Biochemist: The target is a sulfurtransferase of the TusA family, and the binder is a 66-residue minibinder.

Target sequence: MSHADWEDVVDSPEELDDETAESLLEGAAAVQDMTGEVCPYPQIEAKKAIQRLESGDLLVQETDHVPSTENVPKSVEGEAEAQVWRSGDGLYRIFLRKA

Starting binder: PRFPEDPRYYLRLIQPDDYREVYDDDGRYFFRVRLFRLGRNRYRMVVLVYDKEDDEYYEFEYFFNA

The predicted pose of the binder on its target:
């Protein structure tokens, strides 16, 4: 029985395997540590960073807040493409490539 | 106070089609949260964010069931 959750208005981002994610992370233009943060703070920071990056740059946001894996991509929809890595240490990494 | 994690928190504080203004603890962000009832148990929450340091506005939209 579901309870009130953040509704995903965007299709879930593509999930990355570990090897691909680790390779992409090495090329990140920016990495944001959003562990311990909840909506809307991760979205604010992602929006700020994407606005400053160059086309093709990769922003990686680290989070332990599961709703961020859907809400952050939604907040930059149309400005970046999103992929998500579940790293297996209770953390997620949201990969945002600026269009 | 920090912006609450669970959007259902606002169901106790805001009537549908109304709003509440909230400041974060360090006073950097101003939030205006509006709640809209879309259906029997479906809601749209719109959060306007003002960053006072950068003089920038952001708007986020969340949908949830309750």
């Amino acid at each position: 029985m579901s309870h009130a959750d953040w509704e995903d208005v965007v299709d879930s981002p593509e999930e990355l395997d570990d090897e691909t994610a680790e390779s992409l992370l090495e090329g990140a233009a920016a990495v944001q540590d959003m562990t311990g943060e909840v909506c809307p703070y991760p979205q604010i920071e992602a929006k700020k960073a994407i606005q400053r990056l160059e086309s093709g740059d990769l922003l990686v946001q680290e989070t332990d807040h599961v709703p961020s894996t859907e809400n952050v991509p939604k907040s930059v929809e149309g400005e970046a493409e999103a992929q998500v890595w579940r790293s297996g240490d209770g953390l997620y990494r949201i990969f945002l490539r600026k269009a | 106070p920090r912006f609450p994690e669970d959007p259902r928190y606002y169901l106790r504080l805001i009537q549908p089609d109304d709003y509440r203004e909230v400041y974060d603890d360090d006073g950097r962000y101003f939030f205006r949260v509006r709640l809209f009832r879309l259906g029997r148990n479906r809601y749209r929450m719109v959060v306007l964010v003002y960053d006072k340091e950068d003089d920038e506005y952001y708007e986020f939209e969340y949908f949830f069931n309750a």

Where do they meet?

Structural biologist: The site spans the target's acidic N-terminal loop around Trp6, the loop from Glu37 to Pro40, the helix from Tyr41 to Lys48, and residues between His65 and Ser75. The structures are predictions, and each verdict on binding comes from scoring their interfaces, not from measurement.

Biochemist: What does F63T do to the starting binder?

Structural biologist: Predicted binding is essentially unchanged, and the mutation is not kept. Phe63, on the binder's fourth strand, rests against target Glu7 and shares a backbone hydrogen bond with it. Threonine only grazes target Trp6, so those Glu7 contacts seem dispensable in this setting.

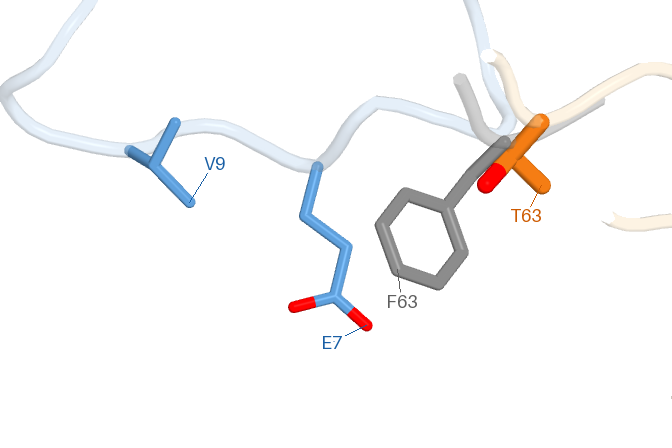
F63T beside target Glu7 and Val9, with the old side chain gray, the new one orange and target residues blue. In every panel, a dashed line is a polar contact in that particular model; some don't hold up in repeat predictions, and the text doesn't count them.

Biochemist: And F31V+F60Y?

Structural biologist: It scores below the start, with no reliable placement on the target. Binder Phe31, on the second strand, covers target Pro40 and Tyr41, while Phe60, on the fourth, meets target Pro40, Gln43, Ile44 and Ser75. Shrinking one ring to valine or adding a hydroxyl to the other could spoil this largely nonpolar fit, but the effects cannot be separated.

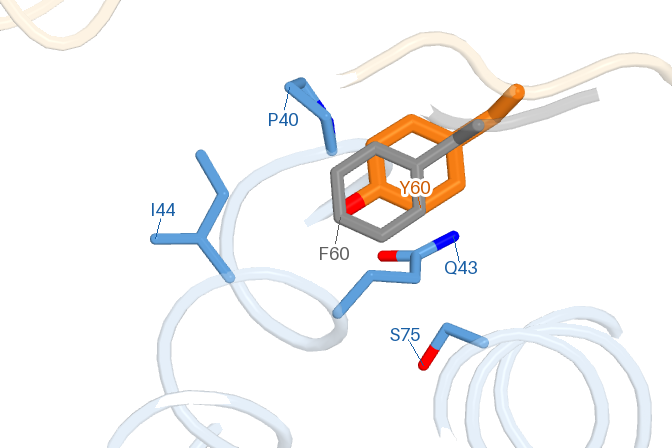
F60Y with target Pro40, Gln43, Ile44 and Ser75.

Biochemist: How about E5F+P7Y?

Structural biologist: This variant is predicted to bind more tightly and becomes the current lead. Binder Glu5, in the opening loop, touches target Val38 and His65 and makes a backbone hydrogen bond to Trp6. Phe5 lies against target Val38 and Cys39, which plausibly suit a nonpolar ring better than a carboxylate. In the binder's helix, Tyr7 gives up proline's contact with target Trp6, while elsewhere binder Asp26 gains a hydrogen bond to target Tyr41. Neither mutation can take sole credit.

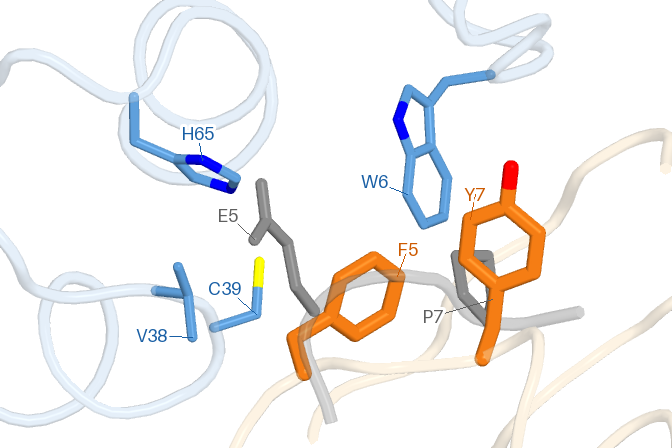
E5F+P7Y with target Trp6, Val38, Cys39 and His65.

Biochemist: What happens with F5H+F60D on that lead?

Structural biologist: Predicted binding is greatly reduced, and no dependable complex emerges. Both binder phenylalanines become polar, one facing target Val38 and Cys39, the other Pro40 and Ile44. Burying aspartate's charge would probably be costly, though histidine may contribute too.

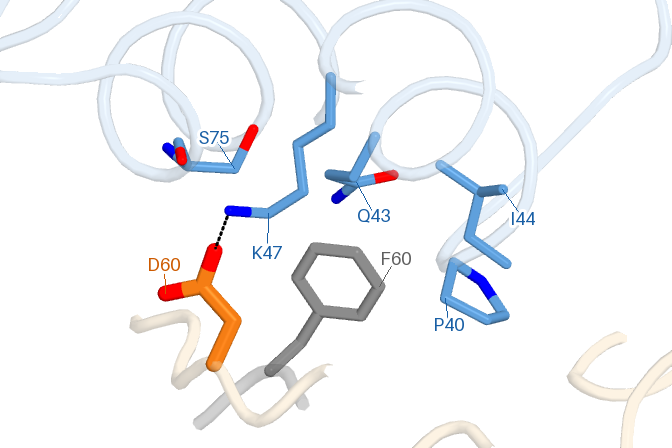
F60D with target Pro40, Gln43, Ile44, Lys47 and Ser75.

Biochemist: What about F63Y?

Structural biologist: It scores above the current lead and is carried forward. In the E5F+P7Y background, binder Phe63 only skims target Asp5, Trp6 and Glu7. Tyr63 recovers the packing and backbone hydrogen bond with Glu7, and neighboring binder Tyr62 settles against target Gln43. The gain may reflect a better-seated strand, since the recovered bond involves the backbone rather than the added hydroxyl.

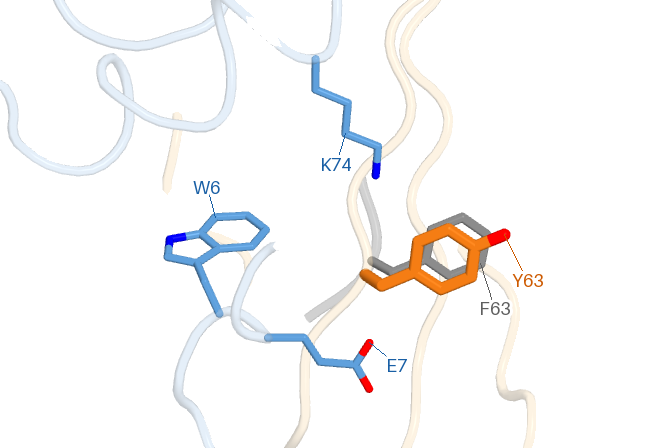
F63Y with target Trp6, Glu7 and Lys74.

Biochemist: How does F5W+R28L+Y63L+F64L fare?

Structural biologist: It is inferior by the score. Binder Trp5 reaches target Trp6, Val38 and Cys39, and Leu64 preserves a contact with target Trp6. Replacing the binder's loop residue Arg28 removes a positive charge near target Lys48, which ought to help. However, Leu63 loses the packing and backbone bond with target Glu7. That loss may outweigh any benefit, but the mutations are not isolated.

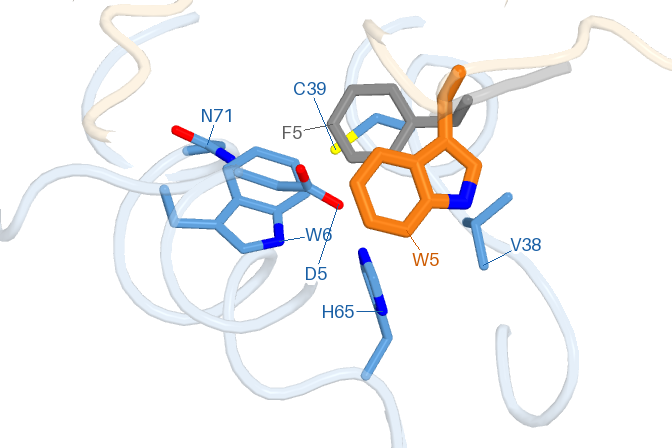
F5W with target Asp5, Trp6, Val38, Cys39, His65 and Asn71.

Biochemist: And Y29E alone?

Structural biologist: That is predicted to bind far more weakly. Tyr29, on the binder's second strand, lies across target Tyr41 and Ile44 and hydrogen-bonds to Lys48. Glutamate could in principle pair with the lysine, yet the variant finds no convincing docked position. The ring's coverage of the helix probably matters more than a complementary charge.

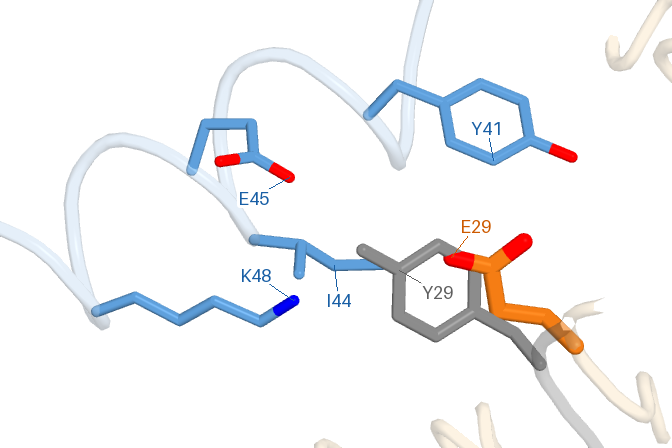
Y29E with target Tyr41, Ile44, Glu45 and Lys48.

Biochemist: What does F5Y do?

Structural biologist: It scores far below the current lead. There, binder Phe5 touches target Trp6 and Cys39, whereas Tyr5 retains only Cys39. Binder Tyr62 also loses target Trp6, and target Glu7 loses both its salt bridge to binder Arg42 and its backbone bond to binder Tyr63. The hydroxyl seems poorly accommodated, loosening the hold on the target's N-terminal loop.

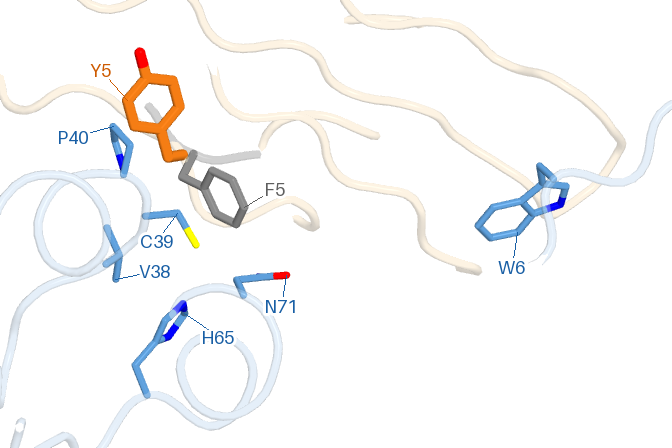
F5Y with target Trp6, Val38, Cys39, Pro40, His65 and Asn71.

Biochemist: And Y62H?

Structural biologist: Predicted binding is sharply reduced. From the fourth strand, binder Tyr62 touches target Trp6, Cys39, Gln43 and Asn71 and hydrogen-bonds to Gln43. Histidine makes no lasting contact, and the binder shifts on the target. Its smaller, more polar ring apparently cannot bridge these separate parts of the site.

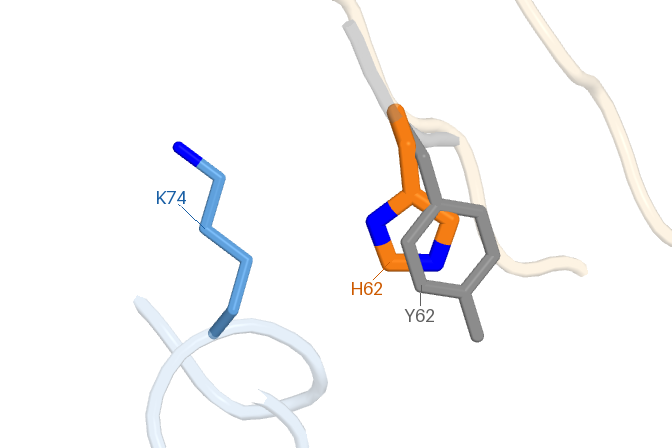
Y62H with target Lys74, the old binder superimposed on the new pose.

Biochemist: What about F60I?

Structural biologist: By the score it is far inferior, and its placement is uncertain. Binder Phe60 spans target Pro40, Gln43, Ile44, Lys47 and Ser75. Isoleucine is also nonpolar, but shorter and branched near the backbone, which suggests that this spot needs the ring's reach and flat shape.

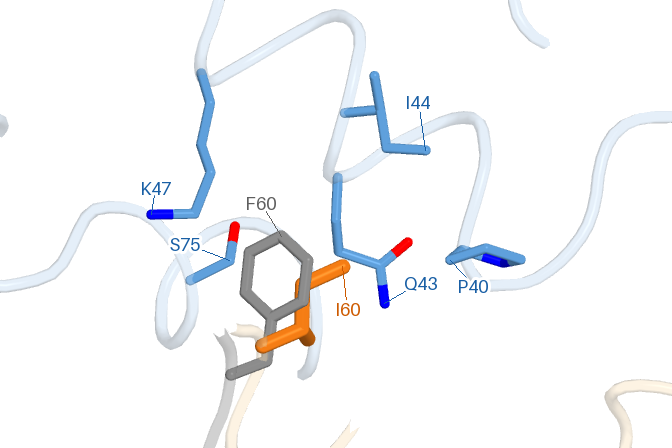
F60I with target Pro40, Gln43, Ile44, Lys47 and Ser75.

Biochemist: How does P1Q+D25E+R28D+D54E compare?

Structural biologist: It scores far below the current lead. Binder positions 1 and 25 have no stable target contact before or after. Asp28 removes the repulsion with target Lys48 without pairing with it, and Glu54 loses the salt bridge that loop residue Asp54 makes to that lysine. Binder Phe5, Phe60 and Tyr63 also lose some packing. Which mutation drives so large a drop is unclear.

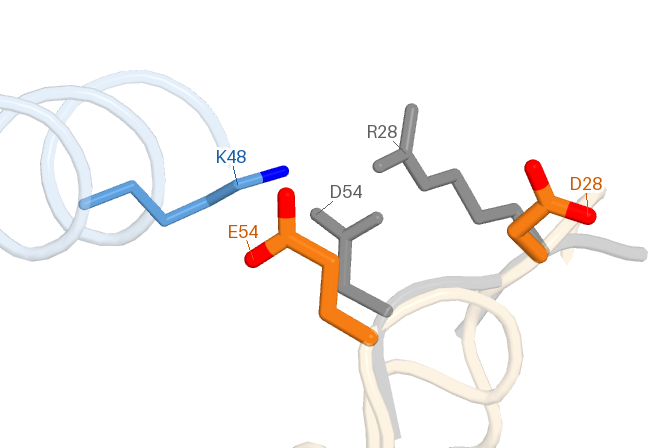
D54E+R28D with target Lys48.

Biochemist: And Y7P+R8E+D54E+Y63F?

Structural biologist: Predicted binding is improved, making this the current lead. Positions 7 and 63 return to their starting residues. In the preceding lead, binder Tyr7 touches target Ala4, Asp5 and Trp6 and hydrogen-bonds to Ala4's backbone; proline keeps the packing on Ala4 and Trp6. Phe63 retains both interactions with target Glu7, so these do not require tyrosine.

Binder Glu8 brushes target Ser2 and Ala4, where arginine has no steady partner, and Glu54 gives up the salt bridge to target Lys48. Elsewhere, binder Phe5 gains target Pro67, and binder Asn65 hydrogen-bonds to target Glu7. A better overall fit may explain the gain, which belongs to the whole set.

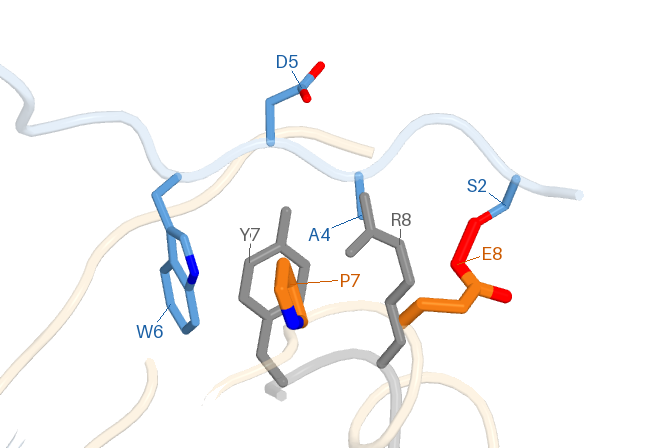
Y7P+R8E with target Ser2, Ala4, Asp5 and Trp6.

Biochemist: What comes of F64K?

Structural biologist: The variant is predicted to bind much more weakly. Phe64, on the binder's fourth strand, sits against target Ala4 and Trp6. Lysine still touches Trp6 and even adds a backbone hydrogen bond, but binder Phe5 loses target Val38, His65 and Pro67. The ring at 64 may therefore support the surrounding nonpolar cluster in a way that a flexible, charged chain cannot.

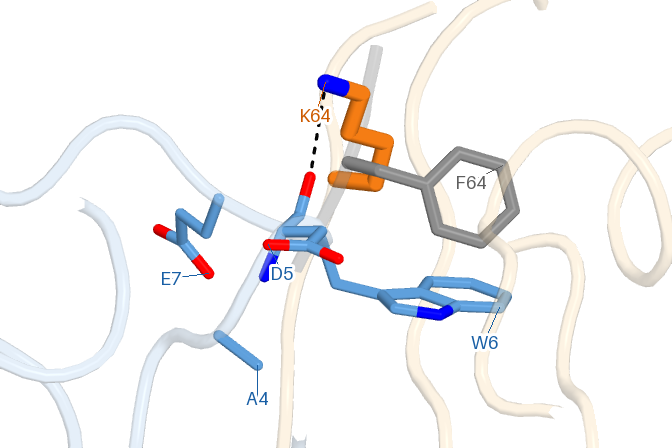
F64K with target Ala4, Asp5, Trp6 and Glu7.

Biochemist: What about E8Q+Y62L?

Structural biologist: It is far inferior by the score. Binder Leu62 still meets target Cys39, Gln43 and Asn71, but lacks tyrosine's contact with Trp6 and hydrogen bond to Gln43. Binder Gln8 loses only glancing contacts. Together with Y62H, this points toward the missing tyrosine, although E8Q could contribute.

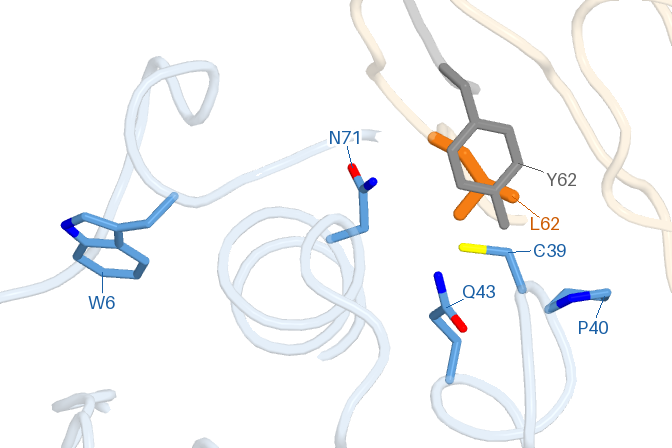
Y62L with target Trp6, Cys39, Pro40, Gln43 and Asn71.

Biochemist: And P7Y+R44K?

Structural biologist: Predicted binding is reduced. Binder Tyr7 trades proline's packing on target Ala4 and Trp6 for a faint touch on His3, and binder Phe5 loses target Trp6, Val38 and His65. Position 44, on the binder's third strand, has no consistent target contact with either side chain. Proline may help position the opening loop in this background, though P7Y also appears in an earlier gain and is never isolated.

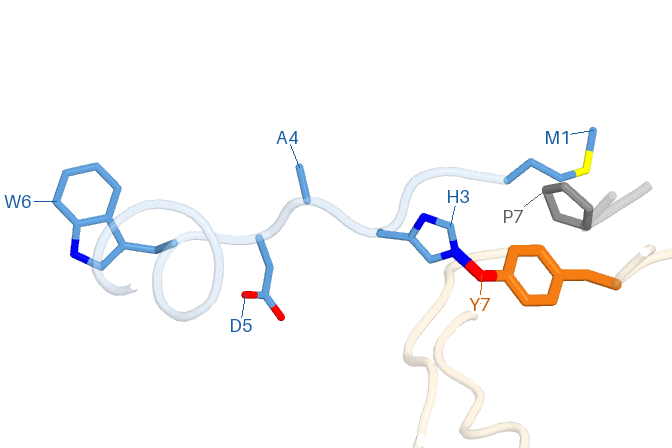
P7Y with target Met1, His3, Ala4, Asp5 and Trp6.

Biochemist: How does I14M+Q15R do?

Structural biologist: It is superior by the score and becomes the current lead. Neither isoleucine nor methionine at the binder's helical position 14 steadily engages the target. In the following loop, Arg15 makes a hydrogen bond to target Ser2 that glutamine lacks. Arginine's longer reach is a plausible explanation, but an indirect effect of methionine remains possible.

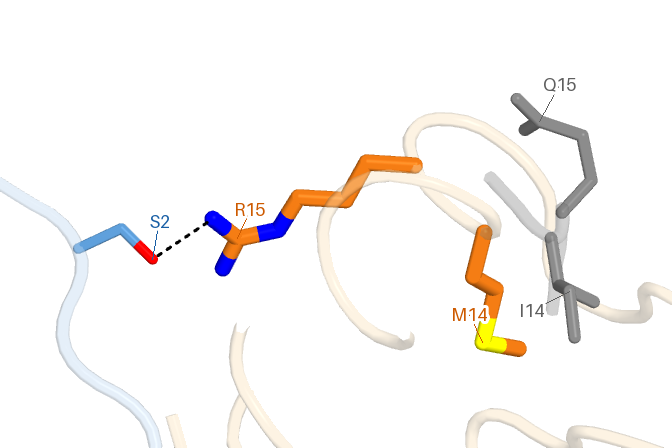
Q15R+I14M with target Ser2, the old binder superimposed on the new pose.

Biochemist: What about E8K+F60Y+E61L+F63M?

Structural biologist: It scores far below the current lead and yields no trustworthy arrangement. In the lead, binder Glu8 hydrogen-bonds to target His3 and the backbone of Ala4, and lysine reverses its charge. On the fourth strand, Phe60 gains a hydroxyl near target Pro40 and Ile44, Glu61 loses its charge near target Lys74, and Phe63 loses its ring beside target Glu7. Both variants containing F60Y fare poorly, which casts suspicion on it without isolating it.

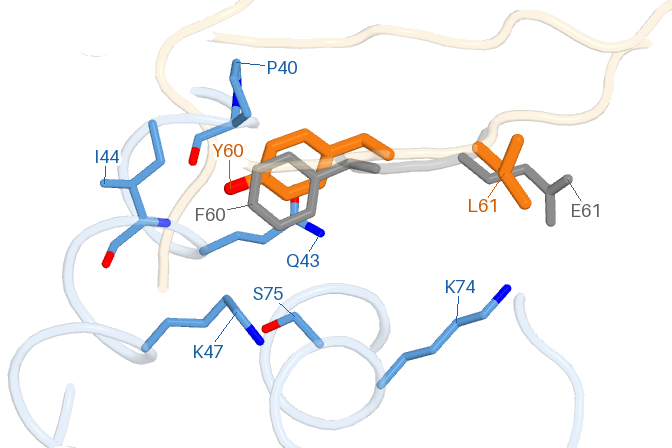
F60Y+E61L with target Pro40, Gln43, Ile44, Lys47, Lys74 and Ser75, the variant superimposed on the earlier design's pose.

Biochemist: Which design is best overall?

Structural biologist: The one carrying E5F+R8E+I14M+Q15R+D54E. It scores far above the start, and its interface is predicted with confidence.

Final binder: PRFPFDPEYYLRLMRPDDYREVYDDDGRYFFRVRLFRLGRNRYRMVVLVYDKEEDEYYEFEYFFNA

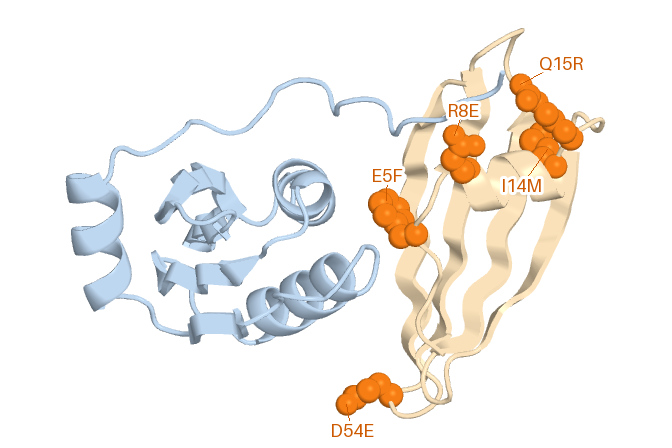
The final complex, with the target pale blue, the binder pale orange and side chains that differ from the start as orange spheres.

Biochemist: So what does this target want from a binder?

Structural biologist: The predictions favor an aromatic core with closely matched shapes. Binder Phe60 and Tyr29 cover the target helix around Ile44, with binder Phe3 and Phe31 on target Pro40 and Tyr41. Binder Tyr62 links target Trp6 to Gln43 through packing and a hydrogen bond. Position 5 favors phenylalanine against target Trp6, Val38 and Cys39, apparently supported by binder Pro7 and Phe64. Position 63 can hold the backbone pairing with target Glu7 as either phenylalanine or tyrosine.

Around that core, the favored design pairs binder Arg2, Arg42 and Asp51 with target Glu37, Glu7 and Lys48, respectively, while binder Glu8 and Arg15 hydrogen-bond to the target's N-terminal residues, though their individual value is unresolved. The predictions argue against shrinking the rings at 60 and 62, adding a hydroxyl at 5 and possibly 60, or trading the rings at 29 and 64 for charged side chains, even when an opposite charge lies nearby.